Editing a nanobody against a RelE/ParE family toxin

The nanobody covered a mostly helical face of its target, a type II toxin-antitoxin system RelE/ParE family toxin from Bacillota. Two helical stretches, the loop between them and a little of a neighboring strand made up this surface, which mixed hydrophobic side chains with polar and charged ones. All structures and changes in binding described here were computed predictions, with nothing measured in the lab.

Target sequence: MSKYRLIYLPLFQEDLRNAAVYISTVLNNPEAADRLVDKTEKAILNRSESLPGAYQKFPSRHDRKHPYYKIQVEKYGVYYVVYDTEDGPVMEVRRFLHDFQNRSNYL

Starting nanobody: EVQLVESGGGLVQPGRSLTLSCAASGFTSSIKAMGWYRQAPGKQRELVAAIWGEFTDYADSVKGRFTISRDNAKNSIYLQMNSLRPEDTALYYCAASDSYSLRDLYWGQGTQVTVSS

In silico complex, binder last:
Amino acid sequence: MSKYRLIYLPLFQEDLRNAAVYISTVLNNPEAADRLVDKTEKAILNRSESLPGAYQKFPSRHDRKHPYYKIQVEKYGVYYVVYDTEDGPVMEVRRFLHDFQNRSNYL
Amino acid sequence: EVQLVESGGGLVQPGRSLTLSCAASGFTSSIKAMGWYRQAPGKQRELVAAIWGEFTDYADSVKGRFTISRDNAKNSIYLQMNSLRPEDTALYYCAASDSYSLRDLYWGQGTQVTVSS
């Protein structure tokens, strides 16, 4: 089965945690924070199971070895790359960024 | 009643390893996060490592040396602590939450880790 191996970068996990903590504590909405985490997990898993698919590249102003792809989850984007290794294909999840962030600084 | 029981602490020399265990019981089916915190004398309790959903988080001071893992069949988490240093000396607490934001923490009683020559 050509299932992609998921790798979550530490920065992605920190991004997601920071968003969840902000929603829960600053916005006082722990249920929305939990829903965001659940939706993000499901969206990533679903994408990994549907790869390689005909997904549109996310434009980048930087010269990158691997193009970024995006999954929209509410007001956030999950940014990932895909590549092959000797142990099979990989979906590497790199960042979780709010739509209004200056993404060129992070991608 | 929710209970978190830690074990595996002790006195070890620098550079050695320990594995901490935490067994959860009496909980609802809805624990969303579990992890390890530590508190050295005179310092604030700090997060060491957590598992939340499919994700993990580590304090910068332990990255590359400590590994958190989970056994869902036993409702347990573990902390593999390699290359221990004297500054890792602390009371280590297991914690669990029914929120990914760690808002309503359940705590264990703690297990002491002492790293000394």

Residues are numbered sequentially along each chain, without an antibody numbering scheme. The nanobody initially met the target through its three binding loops: CDR1 (Lys32), CDR2 (Trp52 and positions 54 to 57) and CDR3 (positions 99 to 101 and Arg103). Each variant was made from, and compared with, the best design so far, called the template.

1. In the binder's CDR2, Phe55 was changed to Tyr and Asp57 to Ser. Phe55 had rested against target Tyr8, Phe12, Gln13, Leu16 and Glu41, while Asp57 had formed a salt bridge with target Arg17. Computed binding went down sharply, and the starting design remained the template. The variant could not be placed reliably on the target. A hydroxyl may have been unwelcome in that largely hydrophobic patch, but the two edits could not be separated.

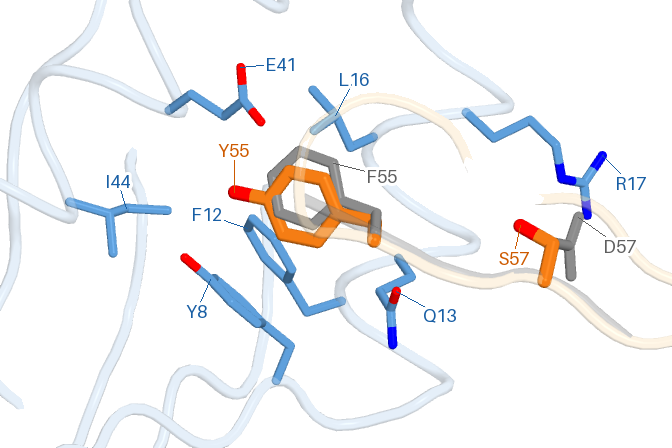
Phe55 to Tyr and Asp57 to Ser are laid onto the template's pose near target Tyr8, Phe12, Leu16 and Arg17, with old side chains gray, new ones orange and target residues blue. The close-ups each come from a single predicted structure, whose polar contacts are dashed; only those that persist from model to model count as bonds in the text.

2. Binder Ser99, a CDR3 residue hydrogen-bonded to target Asp34, was changed to Arg. This variant ranked far better and became the template. Arg99 lay against target Pro30 and Glu31 and formed salt bridges with Glu31 and Asp34. The gain probably came from covering surface that serine was too short to reach. The positive charge suited these acidic neighbors, although that did not show it was required.

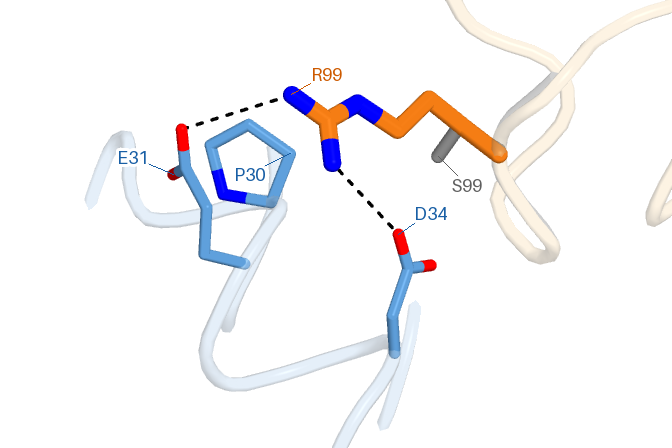
Ser99 to Arg is shown with target Pro30, Glu31 and Asp34.

3. The binder edits were Glu54 to Arg and Phe55 to Gln. Glu54 had made a backbone hydrogen bond to target Glu41, with the two negative side chains close together, and Phe55 had touched target Tyr8, Phe12, Gln13 and Leu16. The variant scored far below the template. Arg54 kept the backbone bond, and Gln55 hydrogen-bonded to target Gln13 and Glu41 but lost Tyr8 and Phe12. New polar bonds and relief of charge repulsion apparently could not replace aromatic packing.

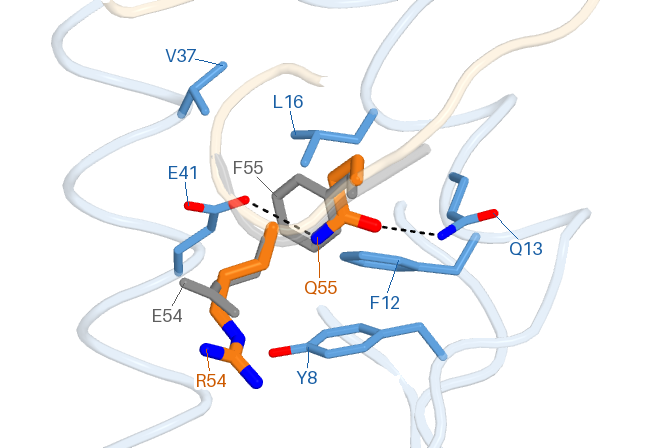
Glu54 to Arg and Phe55 to Gln appear beside target Tyr8, Phe12, Gln13 and Glu41.

4. Binder Phe55 went to Arg and Arg99 to Gly. The ring had occupied the patch around target Phe12 and Leu16, and the arginine had reached target Pro30, Glu31 and Asp34. The pair underperformed heavily in silico, yielding no dependable model of the complex. Putting a charge among hydrophobic residues and removing a whole side chain were both plausible causes.

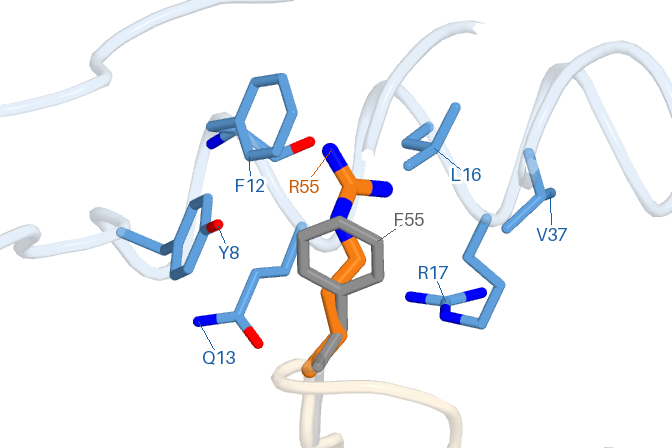
Phe55 to Arg is overlaid on the template's pose near target Tyr8, Phe12 and Leu16.

5. Two binder neighbors traded residue types, Arg99 to Tyr and Tyr100 to Arg. Arg99 had paired with target Glu31 and Asp34. Tyr100 had lain across target Asp34, Val37 and Asp38, with a hydrogen bond to Asp38 and a backbone bond to Asp34. The variant ranked far worse, and its position on the target was uncertain. Arginine may have replaced the ring at 100 poorly despite the nearby acids, though that edit was not tested alone.

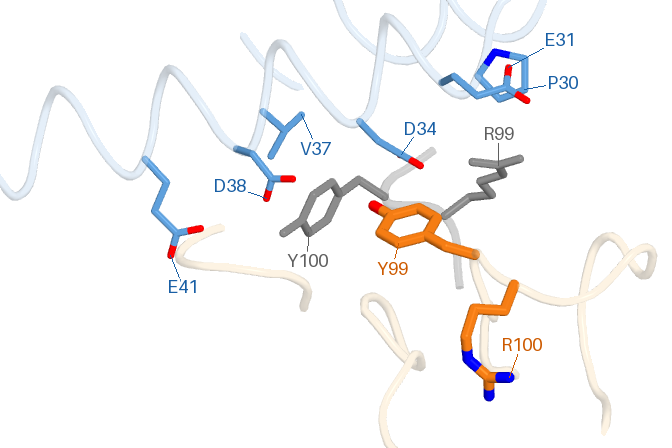
Arg99 to Tyr and Tyr100 to Arg are laid onto the template's pose by target Glu31, Asp34, Val37 and Asp38.

6. This variant combined Trp52 to Leu with Arg99 to Ser. Binder Trp52 had covered target Leu16, Arg17 and Val37, and Arg99 had contacted target Pro30, Glu31 and Asp34. Computed binding fell steeply, with no trustworthy pose to inspect. Restoring serine undid an earlier large gain, so any added cost of the smaller, nonaromatic leucine was unknown.

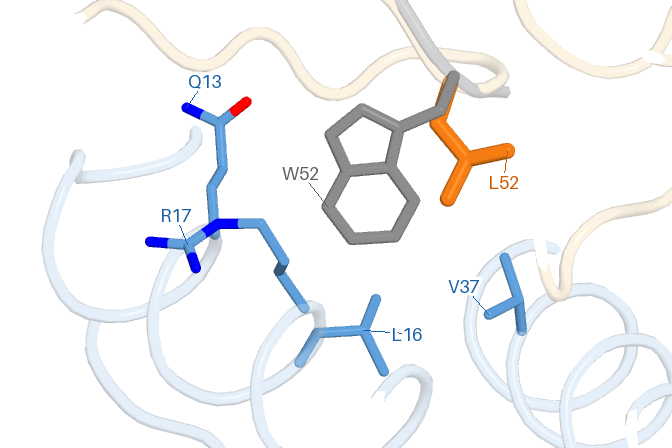
Trp52 to Leu is superimposed on the template's pose with target Leu16, Arg17 and Val37.

7. Binder Thr56 was changed to Ser and Tyr100 to Phe. Thr56 had made a backbone hydrogen bond to target Gln13, while Tyr100 had touched target Asp34 and Val37 and hydrogen-bonded to Asp38. The variant scored far below the template and had no reliable placement. Only a methyl and a hydroxyl had been removed. Losing the hydroxyl's bond to Asp38 was a reasonable suspect, but threonine's branch might also have supported the shape of CDR2.

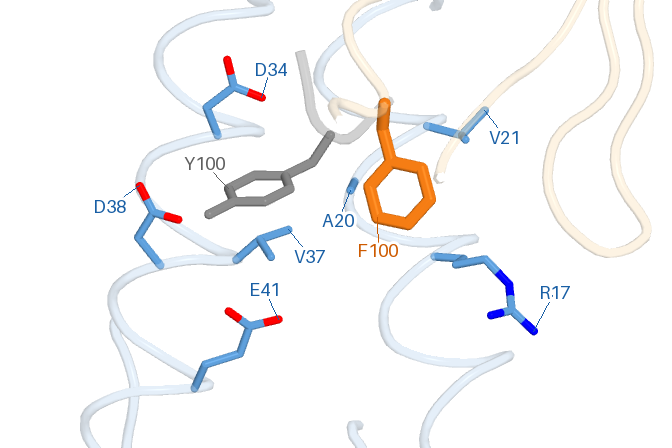
Tyr100 to Phe is shown near target Asp34, Val37 and Asp38.

8. The edits were Glu54 to Gln and Ser101 to Val. Binder Glu54 had sat against the like-charged target Glu41, and Ser101 had hydrogen-bonded to target Ser24. The variant outperformed the template in silico, and both edits were carried forward. Gln54 kept the backbone bond to Glu41, added a side-chain hydrogen bond to it and touched target Tyr8. Val101 nestled against target Ala20, Val21 and Ser24, while binder Arg103 gained a hydrogen bond to Ser24. Reduced repulsion, added hydrophobic contact or both could have explained the gain.

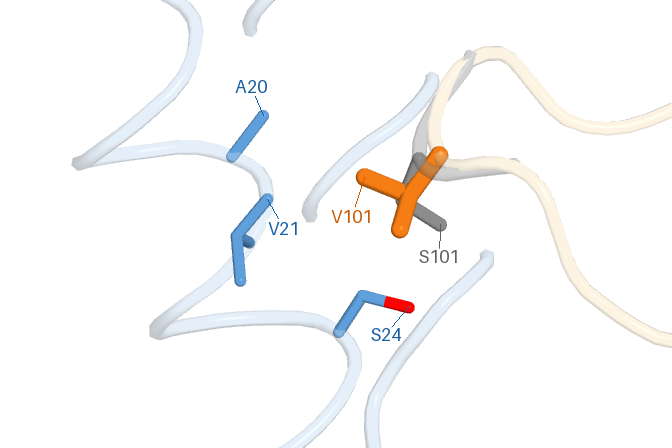
Ser101 to Val appears with target Ala20, Val21 and Ser24.

9. Binder Gln54, which had touched target Tyr8 and hydrogen-bonded to Glu41, was changed to Leu. Computed binding went down, so glutamine stayed. Leu54 retained the packing and the backbone bond, and even reached target Leu45, but its side chain could not bond to Glu41. This suggested that a neutral hydrogen-bonding partner suited the carboxylate better than extra hydrophobic surface did.

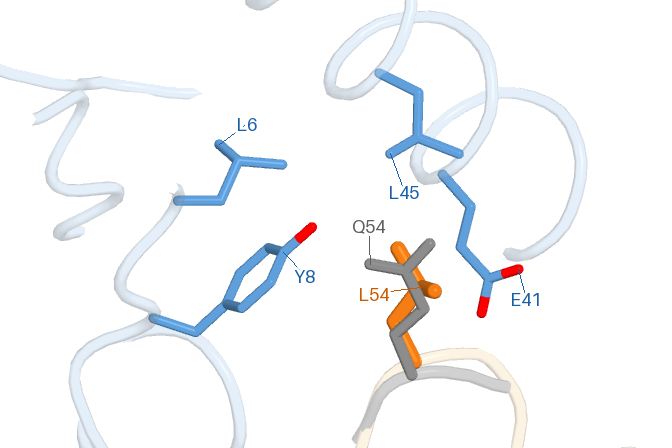
Gln54 to Leu is drawn with target Tyr8, Glu41 and Leu45.

10. In CDR2, Trp52 went to Phe and Asp57 to Tyr. The tryptophan had contacted target Leu16, Arg17 and Val37, and the aspartate had formed a salt bridge with Arg17. The variant ranked better and became the template. Phe52 kept Leu16 and Arg17, binder Phe55 picked up Val37, and Tyr57 lay against Arg17. Binder Thr56 also gained a hydrogen bond to target Gln13, and framework Lys63 a salt bridge with target Glu14. The loop may have settled more snugly, though neither edit could be credited alone.

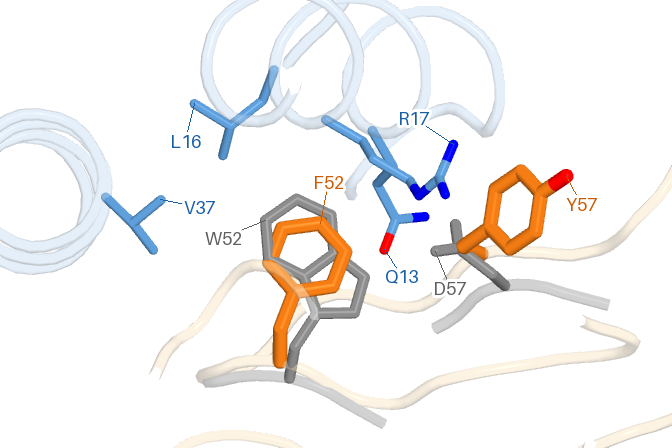
Trp52 to Phe and Asp57 to Tyr are shown with target Gln13, Leu16, Arg17 and Val37.

11. Binder Arg103 was changed to Met. It had hydrogen-bonded to target Ser24 and Asn28 and leaned on Pro30. Computed binding was essentially unchanged, and the template kept arginine. Met103 only grazed Ser24 and Pro30. The lost contacts did not explain the even result; perhaps those hydrogen bonds were worth little more than bonds to water.

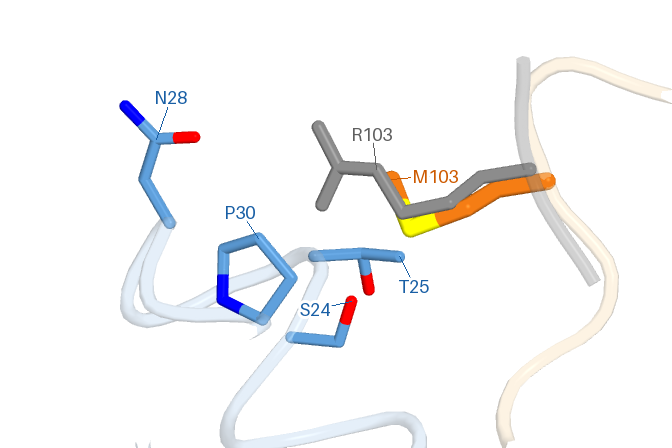
Arg103 to Met appears beside target Ser24, Asn28 and Pro30.

12. The binder edits were Gln54 to Glu and Phe55 to Met. In this template, Gln54 had hydrogen-bonded to target Tyr8 and Glu41, and Phe55 had contacted target Tyr8, Phe12, Gln13, Leu16, Val37 and Glu41. The variant underperformed by a wide margin in silico, and no convincing complex emerged. Returning a negative charge beside Glu41 and exchanging a rigid ring for a flexible chain could each have contributed.

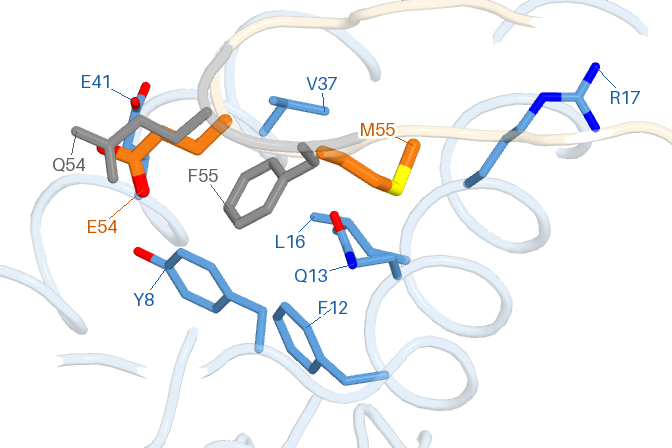
Gln54 to Glu and Phe55 to Met are laid onto the template's pose near target Tyr8, Phe12, Leu16 and Glu41.

13. In CDR3, Val101 was changed to Gly and Arg103 to Lys. Valine had sat against target Ala20, Val21 and Ser24, and arginine had contacted target Ser24, Asn28 and Pro30. The variant scored far below the template. Gly101 merely brushed the helix, and Lys103 kept only a hydrogen bond to Asn28. Binder Phe55 and Arg99 also lost their packing against target Val37 and Glu31, respectively. Since position 103 had tolerated methionine, the missing valine was the likelier cause.

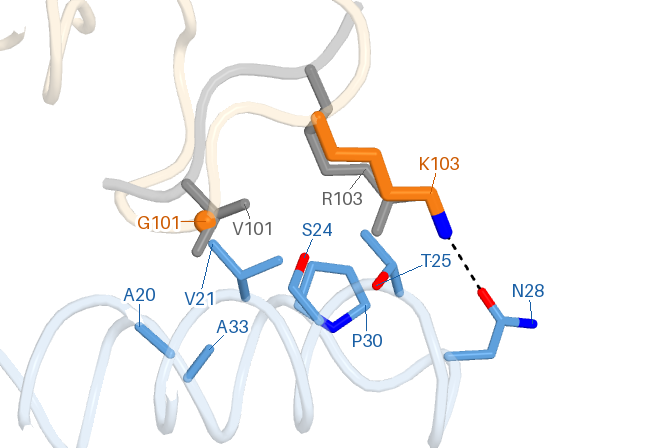
Val101 to Gly and Arg103 to Lys are shown with target Ala20, Val21, Ser24 and Asn28.

14. This variant paired Asp98 to Gly with Val101 to Tyr. Binder Asp98 had scarcely reached target Asp34, whereas Val101 had covered target Ala20, Val21 and Ser24. Computed binding went down a long way. Gly98 remained marginal, Tyr101 contacted target Val21 and Thr25, and binder Lys32 lost its packing against Asp34. Tyrosine may have been too bulky for valine's place, or glycine may have loosened the loop.

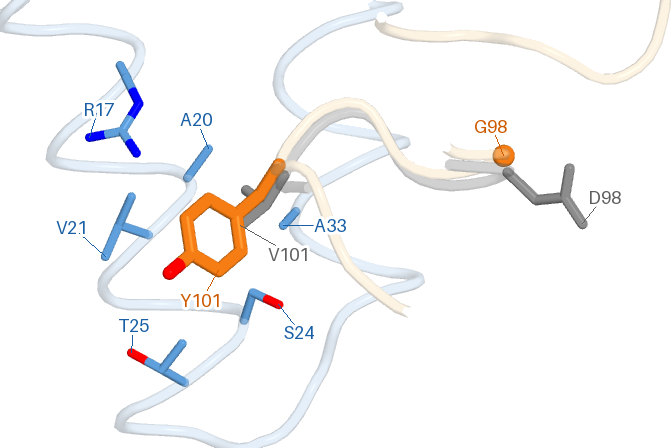
Asp98 to Gly and Val101 to Tyr are drawn with target Ala20, Val21, Ser24 and Thr25.

15. Binder Tyr57, which had lain against target Arg17, was changed to Glu. The variant ranked worse. Yet Glu57 still touched Arg17 and added a salt bridge to it, and binder Phe55 gained contact with target Ile44, so the contacts alone did not explain the decline. A broad ring may have suited this arginine better than a carboxylate, which must shed tightly held water to pair.

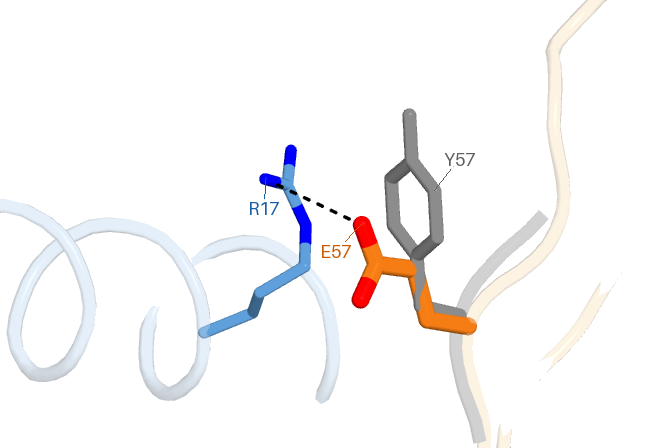
Tyr57 to Glu is shown beside target Arg17.

16. Binder Phe55 went to Leu and Thr56 to Tyr. Phe55 had filled the patch around target Tyr8, Phe12, Leu16 and Val37, and Thr56 had hydrogen-bonded to target Gln13. The variant scored far below the template, with a pose too uncertain to interpret. Leucine, although hydrophobic, may have underfilled the patch, and tyrosine may have disrupted the bonding to Gln13.

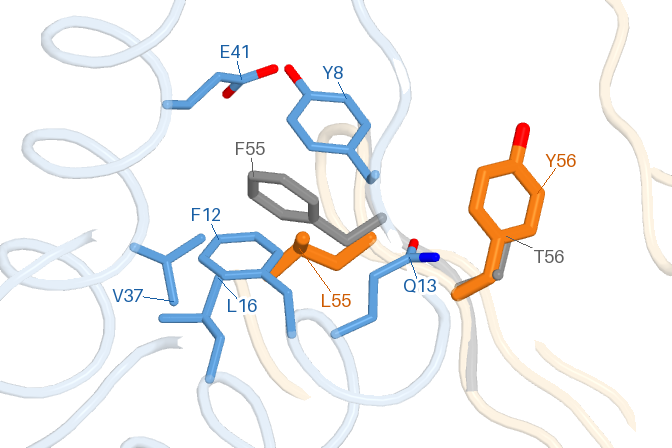
Phe55 to Leu and Thr56 to Tyr are overlaid on the template's pose near target Phe12, Gln13 and Leu16.

17. The binder edits were Arg99 to Tyr and Arg103 to Lys. Arg99 had touched target Pro30 and paired with Glu31 and Asp34, while Arg103 had contacted target Ser24, Asn28 and Pro30. The variant ranked about level with the template, which was retained. Tyr99 rested on Pro30 and Asp34, and Lys103 on Pro30. Binder Lys32 traded its packing against Asp34 for a salt bridge, and Val101 lost target Val21. Covering Pro30 thus seemed more important than charge at position 99, although Lys32 may have compensated. The result also pointed toward Tyr100 to Arg as the costly edit in variant 5.

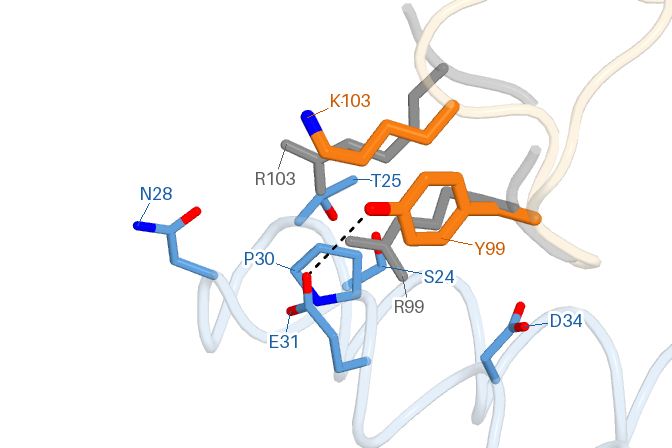
Arg99 to Tyr and Arg103 to Lys appear with target Ser24, Asn28, Pro30, Glu31 and Asp34.

18. Binder Phe52 was changed to Ala and Arg99 to Lys. The ring had covered target Leu16 and Arg17, and the arginine had engaged target Pro30, Glu31 and Asp34. Computed binding dropped sharply. Ala52 made no consistent contact, and Lys99 only skimmed Asp34. Binder Phe55 exchanged target Gln13 for Ile44, and Val101 exchanged target Val21 for Ala33, suggesting a shifted interface. Both edited positions lost their packing, so either could have been responsible.

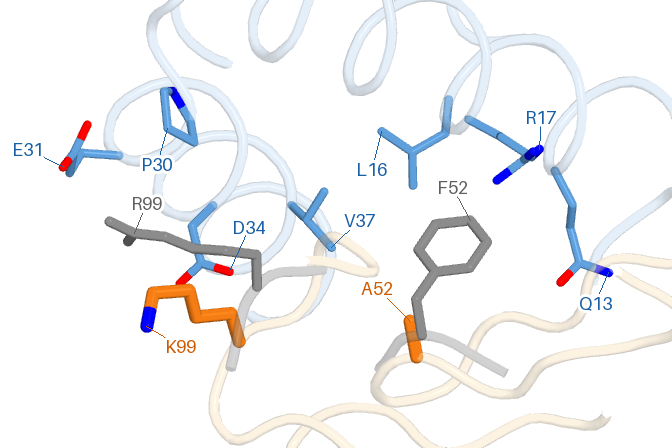
Phe52 to Ala and Arg99 to Lys are shown with target Leu16, Arg17, Pro30, Glu31 and Asp34.

The best design overall was variant 10, which carried Trp52 to Phe, Glu54 to Gln, Asp57 to Tyr, Ser99 to Arg and Ser101 to Val. It ranked far better than the starting nanobody, and its interface was predicted with confidence.

Final nanobody: EVQLVESGGGLVQPGRSLTLSCAASGFTSSIKAMGWYRQAPGKQRELVAAIFGQFTYYADSVKGRFTISRDNAKNSIYLQMNSLRPEDTALYYCAASDRYVLRDLYWGQGTQVTVSS

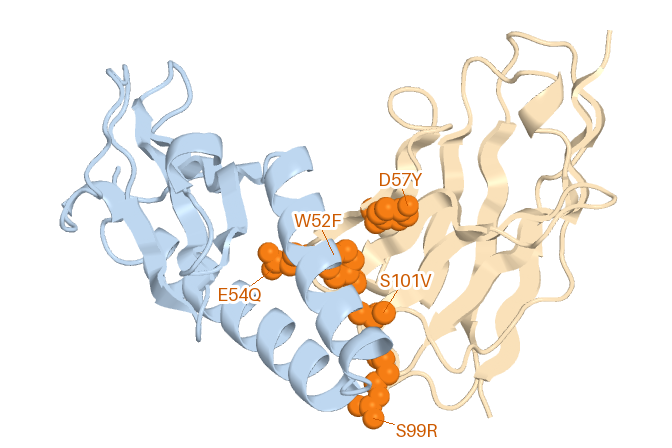
The whole final complex is shown with the target pale blue, the binder pale orange and the side chains that differ from the start as orange spheres.

In the binder's CDR2, the predictions favored aromatic side chains: Phe55 in the patch formed by target Tyr8, Phe12, Leu16 and Val37, a ring at 52 over target Leu16 and Arg17, and Tyr57 against Arg17. Every variant that replaced Phe55 ranked far worse, though each carried a second edit. Position 54 did best with neutral, hydrogen-bonding glutamine beside target Glu41, and Thr56 was retained opposite target Gln13.

In CDR3, the predictions favored a large residue at 99 that covered target Pro30 and reached Asp34, with arginine giving the only gain traced to a single edit and tyrosine appearing comparable. They also favored Tyr100 with its hydroxyl toward target Asp38, and a compact hydrophobic residue at 101 against target Ala20 and Val21, both on the evidence of paired edits. Binder position 103 was more forgiving. The predictions weighed against acids at binder positions 54 and 57, loss of the rings at 52, 55 and 100, a small side chain at 99, and glycine or a bulky ring at 101. On this surface, an added salt bridge or hydrogen bond did not raise computed binding when it came at the expense of a well-placed ring.